Target, Actin-1-like protein from Trichinella (possibly a single domain): MDPDSTRPVVIDNGSGVLKAGFAGDDAPISVFPSIIGRPRYQGVLIGMAEKSSYVGDEAQNMRGLLTLKYPIEHGIVTNWDDMELLWHHTFYNEMRVAPPFVCD

Starting binder, a 119-residue nanobody: QVKLQESGGGLVQPGESLTLSCAVSVRVDSLNFAGWYRQAPGKQREMVASIFRSGKIYYLDSVKGRFTVSRDNTKNTVKLQMNSLKPEDTAIYYCNAMLRSGTIAVAYWGQGTQVTVSS

Here is the predicted structure of the unmutated complex.
Amino acid sequence: MDPDSTRPVVIDNGSGVLKAGFAGDDAPISVFPSIIGRPRYQGVLIGMAEKSSYVGDEAQNMRGLLTLKYPIEHGIVTNWDDMELLWHHTFYNEMRVAPPFVCD
Amino acid sequence: QVKLQESGGGLVQPGESLTLSCAVSVRVDSLNFAGWYRQAPGKQREMVASIFRSGKIYYLDSVKGRFTVSRDNTKNTVKLQMNSLKPEDTAIYYCNAMLRSGTIAVAYWGQGTQVTVSS
């Protein structure tokens, strides 16, 4: 077994910032805003491929065009559907890279 | 701490099916997330399928319609039904599951099971 490929992933689900990394590391490998953004109106992002939702930094960067939701407030999950979307983003987009097999 | 053990891998021909199973050391219905990743030689690990506690399911686009992820509460396993297998599906498949306590969530990996699709 390759210990780097099987290390547990630790996610600190902060109310404003989500931190994700591997157990035993000194620092997280990903830190991003704990936010979900949805377009205010259908078609508001003309000229771009419009998604039904945006997560983290992407949502923060587009916040003027989105309605923002915070899945965790004061340490409590306020919306489980949004929380699951945040976790999906973390695993699918942030942690899908296999650090032990990173090409040089 | 959650222990995960994959089974069901093997060598098959294109177009055949396999069912992967992942035995979980905690109740499978208590997991916030369970799913399958794969890694082919020389490629990055990629999410293949995931199922959340709510029942929400996500698939990698290239397997959608061919693969089905499910939880079996009776056998306490997470399963991946793989139909219409193709050579590009050849990889080590890893089970993955997450359990939350307060604001901290920890996701664990299995040891992997090899799936080889060759003519």

The site had two parts. The nanobody's CDR3 paired through its backbone with the target strand from V9 to N13, while side chains from all three CDRs covered a helical face bearing the target's W80, E84, W87, H88 and F91. Framework residues also reached the target's N-terminal loop. Numbering runs sequentially along each chain and follows no antibody scheme.

All structures and binding effects here were computed, and none was measured. Each trial made one substitution in the parent, the best binder up to that point.

F to Y at position 52, in CDR2, was predicted to be harmless. The phenylalanine had rested against the target's E84, W87 and H88. Tyrosine lost W87 but added a hydrogen bond to the H88 backbone, apparently an even trade, and the parent was kept.

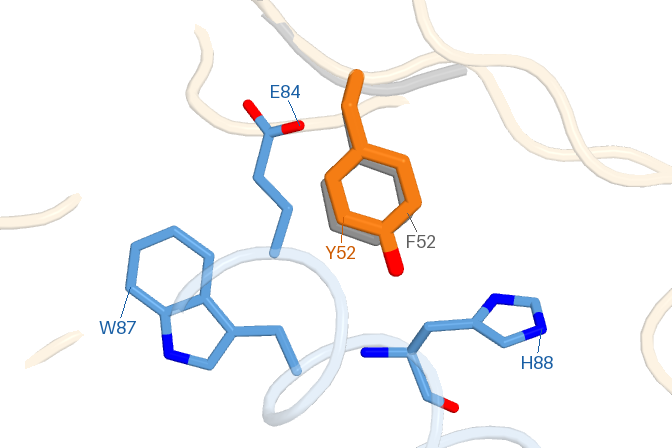
F to Y at position 52 near E84, W87 and H88, with the old side chain gray, the new one orange and target residues blue. Here and below, any dashes link polar atoms that lie close in one sampled model; some don't hold up in repeat predictions, and the text doesn't count them.

I to F at position 104, in CDR3, left the ranking about level and was not adopted. Both side chains lay against the target's D12, so the ring seemed to offer nothing beyond what isoleucine supplied.

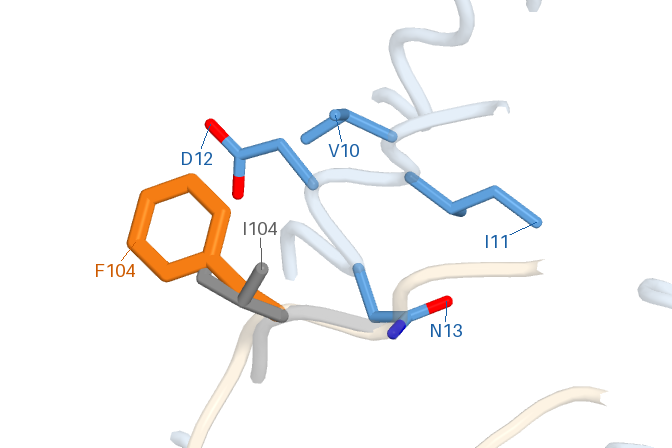
I to F at position 104, with target residues V10 to N13.

S to D at position 54, in CDR2, made little predicted difference. Serine had hydrogen-bonded to the target's E84 through both backbone and side chain. Aspartate lost those bonds and put a negative charge near the target's D81, and a bond from binder T103 to target N13 also went. The contacts did not explain why this cost so little. Serine stayed.

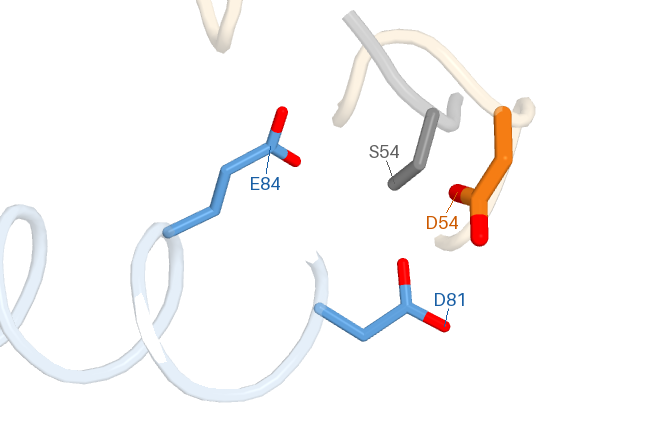
S to D at position 54, with the target's D81 and E84.

R to M at position 100, in CDR3, outperformed the parent by a wide margin in silico. Arginine had lain against the target's W80 and W87, whereas methionine fitted against N13, V77 and W87. A flexible, uncharged side chain probably suited this largely nonpolar patch better. Binder T103 also gained contact with target G75, although binder K56 lost its salt bridge to target D81. This design became the parent.

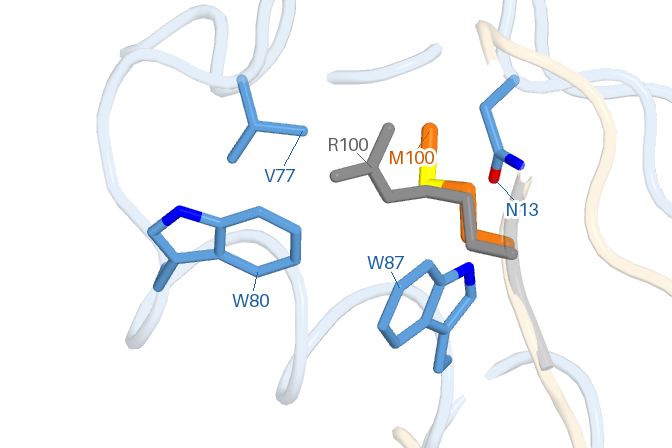
R to M at position 100, with the target's N13, V77, W80 and W87.

Y to R at position 58, in CDR2, ranked lower and was dropped. Either residue touched the target's H88, so the contacts gave no clear cause, though an aromatic ring may have been the better partner for histidine.

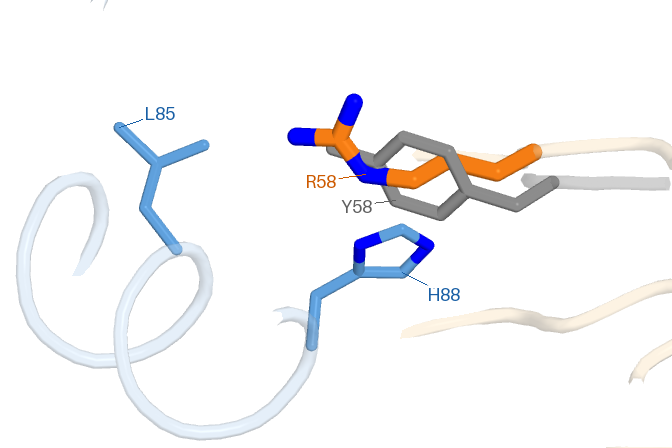
Y to R at position 58, with the target's L85 and H88.

A to L at position 107, in CDR3, was predicted to strengthen binding. Leucine kept alanine's backbone hydrogen bond to the target's V9 and its contact with F91, and added side-chain packing on V9, plausibly filling nonpolar space between strand and helix. Binder S50, R53 and K56 also gained polar contacts with the target's Y92, E84 and D81, respectively. The substitution was carried forward.

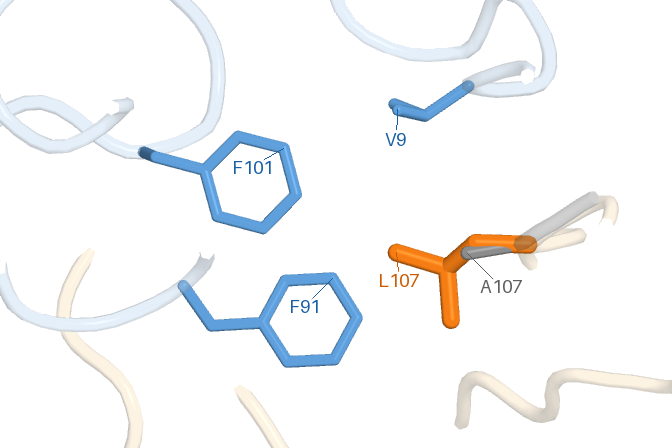
A to L at position 107, with the target's V9, F91 and F101.

M to L at position 98, in CDR3, underperformed in silico and was discarded. Both residues touched the target's W87 and F91, but branched leucine may have fitted these rings less well. Elsewhere, binder R53 lost its bond to target E84, while binder R45 gained one to target S5.

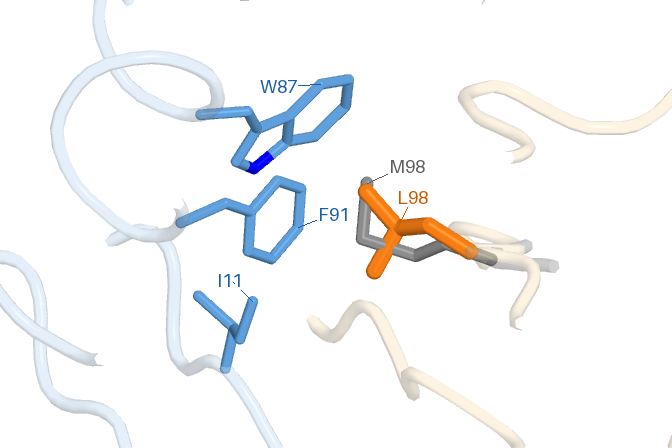
M to L at position 98, with the target's I11, W87 and F91.

S to D at position 54, now tried in the parent carrying M100 and L107, was predicted to be severely damaging and was rejected. Serine's bonds to the target's E84 vanished again, and this time aspartate sat close to both D81 and E84. The new hydrogen bonds from binder S50 and R53 were also lost. Repulsion from two carboxylates, in a CDR2 with more to lose, may explain why a previously tolerated substitution fared so badly.

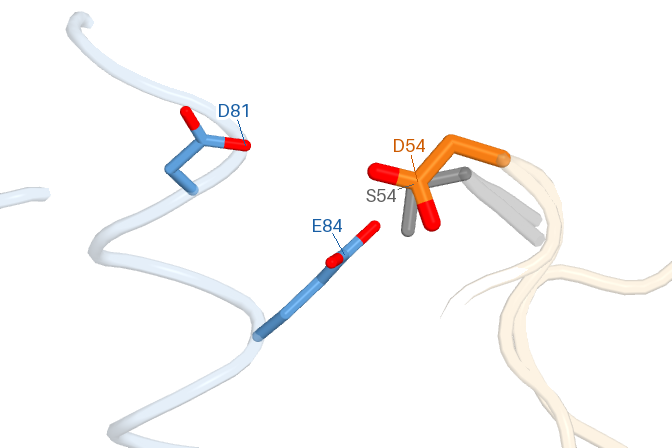
S to D at position 54, with the target's D81 and E84.

F to K at position 52 ranked higher, and the modelled pose shifted. In place of the ring's packing on the target's E84, W87 and H88, lysine formed salt bridges with E84 and D104 and a hydrogen bond to the V102 backbone. Bridging two acids, which neither phenylalanine nor tyrosine could do, was a likely source of the gain. Binder F33 moved off the target's F91 and onto E84, W87 and P100, while binder N32 and M47 lost their contacts with W87 and Y92. This became the new parent.

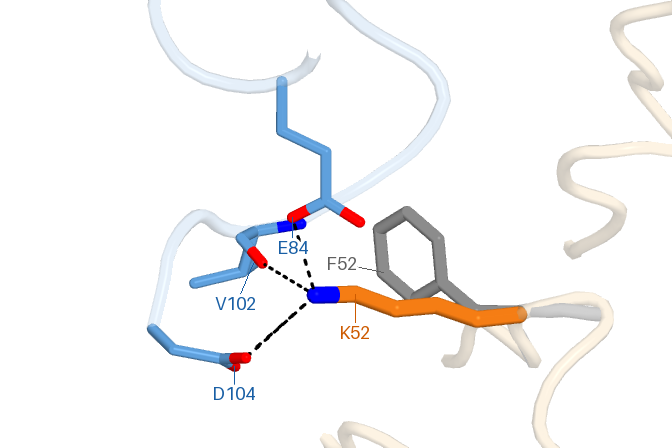
F to K at position 52, with the old binder laid onto the new pose and the target's E84, V102 and D104 drawn.

I to K at position 104 was predicted to weaken binding and was not kept. Isoleucine had packed against the target's D12, but lysine only grazed I11, D12 and N13. It formed no salt bridge, so a nearby acid was evidently not enough to reward a positive charge.

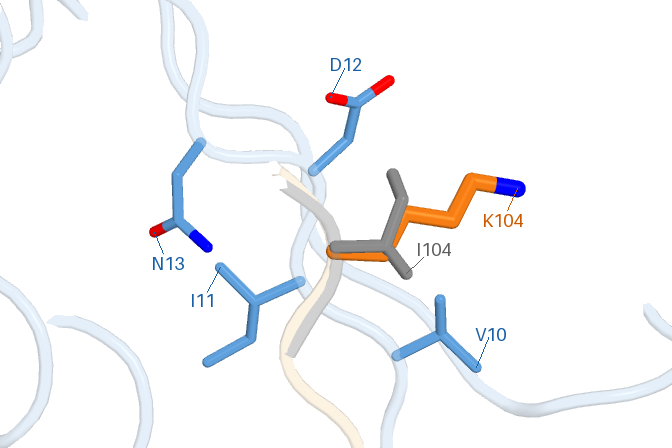
I to K at position 104, with target residues V10 to N13.

S to F at position 50, in CDR2, ranked below the parent, which was retained. Serine had only brushed the target loop from P100 to V102. Phenylalanine packed against F101, but binder M47 lost that same partner and binder F33 lost the target's E84 and W87. Despite new contacts from binder Y37 and M100, the ring seemed to crowd out useful neighbours.

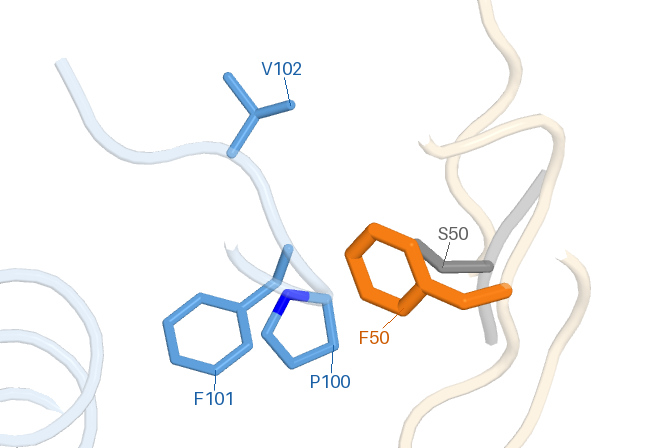
S to F at position 50, with the target's P100, F101 and V102.

Y to D at position 108, in CDR3, was predicted to be tolerated but was not taken up. In this pose tyrosine made only glancing contact with the target's P8, as did aspartate, so there was probably little to lose.

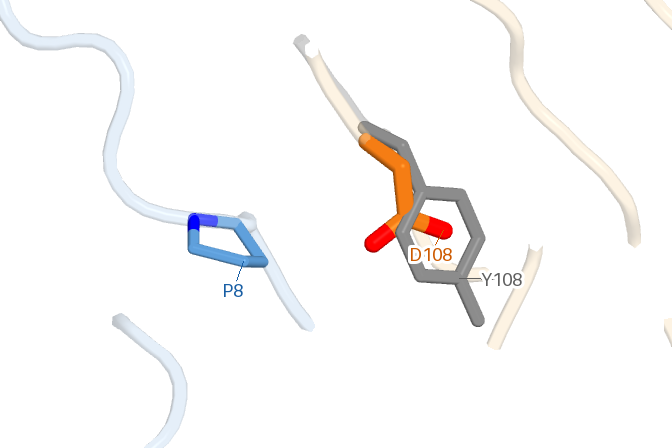
Y to D at position 108, with the target's P8.

Y to W at position 108 ranked about even with the parent, so tyrosine remained. The larger ring did settle against the target's P8, but that contact appeared to count for little.

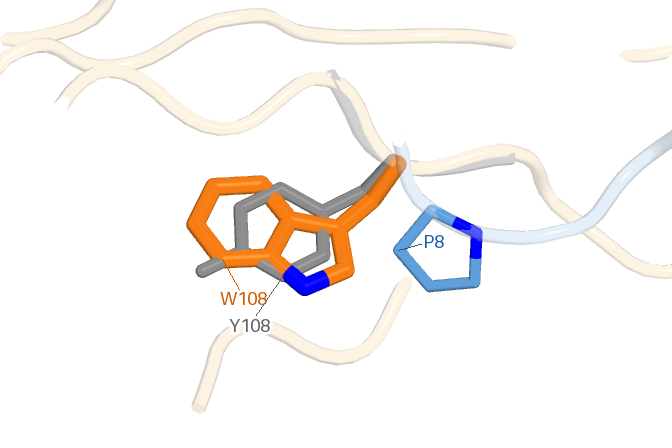
Y to W at position 108, with the target's P8.

L to Y at position 107 neither helped nor hurt predicted binding. Tyrosine kept leucine's contacts with the target's V9, F91 and P100, and added packing and a hydrogen bond at A98. Binder R45, Y94 and A105 each lost a contact, perhaps cancelling the gain. Leucine was kept.

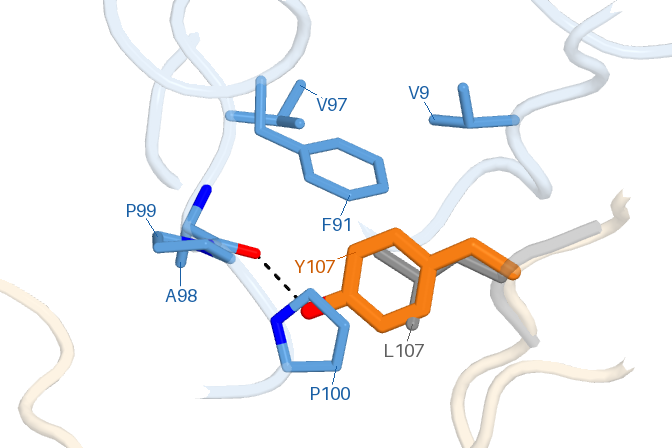
L to Y at position 107, with the target's V9, F91 and V97 to P100.

A to R at position 105, in CDR3, was predicted to be harmful and was set aside. Arginine preserved the backbone bond to the target's I11 and the contact with W87. However, binder M98 lost the target's P100 and binder M100 lost N13, suggesting that the long side chain disturbed the packing around it.

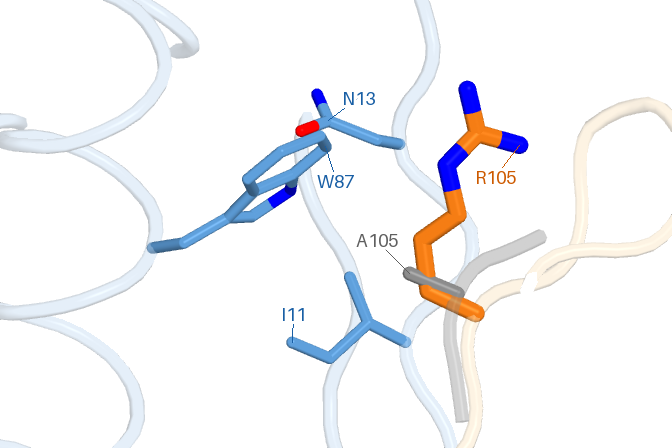
A to R at position 105, with the target's I11, N13 and W87.

K to S at position 56, in CDR2, had no clear effect on the ranking, and the parent stood. Lysine had formed a salt bridge with the target's D104, whereas serine made no lasting contact. That bridge may have been dispensable because binder K52 already paired with the same acid.

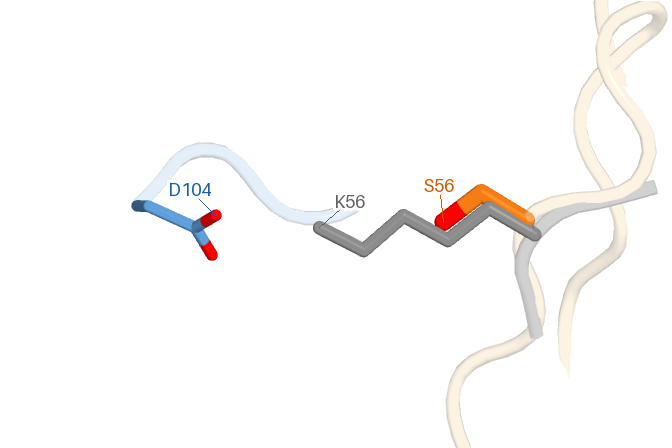
K to S at position 56, with the target's D104.

F to Y at position 33, in CDR1, performed on a par with the parent in silico and was not adopted. The ring still touched the target's E84, W87, P100 and F101, and the hydroxyl added a hydrogen bond to E84. The shared ring packing probably mattered more than the extra bond.

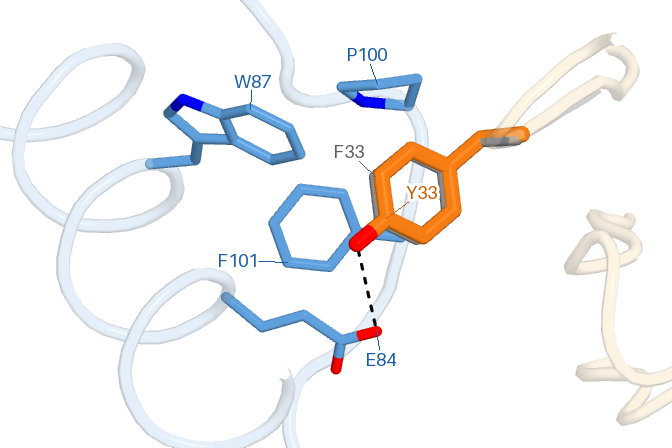
F to Y at position 33, with the target's E84, W87, P100 and F101.

I to S at position 104 ranked lower, leaving isoleucine in place. Serine lost the packing on the target's D12 and only skimmed V10, I11 and N13. Together with the phenylalanine and lysine results, this suggested a need for nonpolar bulk here.

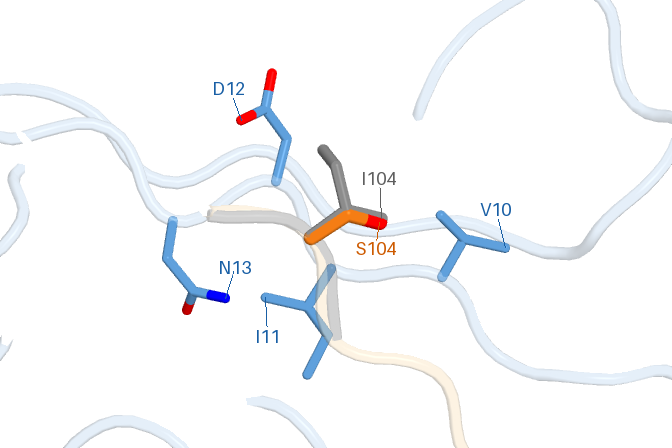
I to S at position 104, with target residues V10 to N13.

A to I at position 105 underperformed the parent in silico and was rejected. Isoleucine kept alanine's contacts and added packing on the target's I11. Binder M98 and M100 gained other partners but lost the target's W87 and N13, respectively. Since arginine had also ranked lower, size seemed a likelier problem than charge.

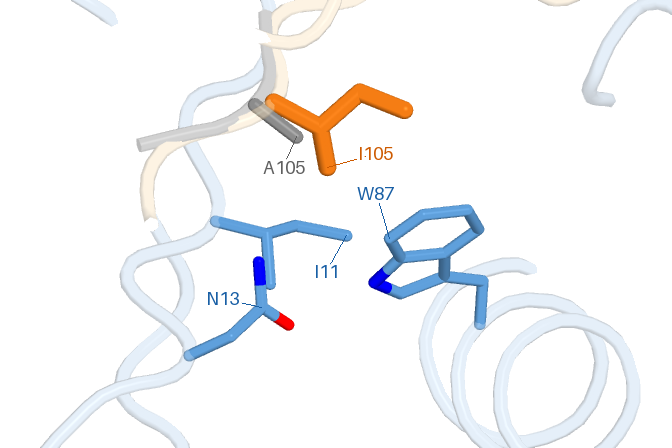
A to I at position 105, with the target's I11, N13 and W87.

The best design combined R to M at position 100, A to L at position 107 and F to K at position 52. It ranked far above the starting nanobody, and its interface was predicted with confidence.

Final sequence: QVKLQESGGGLVQPGESLTLSCAVSVRVDSLNFAGWYRQAPGKQREMVASIKRSGKIYYLDSVKGRFTVSRDNTKNTVKLQMNSLKPEDTAIYYCNAMLMSGTIAVLYWGQGTQVTVSS

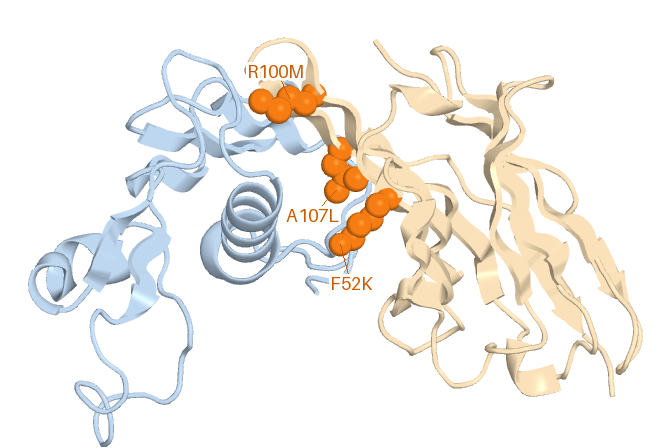
The final complex, with the target pale blue, the binder pale orange and side chains that differ from the start as orange spheres.

Overall, the predictions favored a CDR3 whose backbone paired with the target's V9, I11 and N13 through binder positions 107, 105 and 103, with nonpolar side chains around that pairing. Methionine was preferred at binder positions 98 and 100, both against the target's W87. Position 104 favored isoleucine or phenylalanine, position 107 leucine or tyrosine, and position 105 the small alanine. Outside CDR3, an aromatic ring at binder position 33 lay between the target's helix and its P100 loop, and lysine at 52 bridged the target's E84 and D104. Binder positions 56 and 108 were permissive in the final pose.

The predictions argued against bulk at binder positions 50 and 105, polar side chains at 104, arginine at 100 and, in the earlier pose, arginine at 58 or an acid at 54 close to both D81 and E84 of the target. Added contacts were no guarantee of a predicted gain, especially when neighbouring residues lost theirs.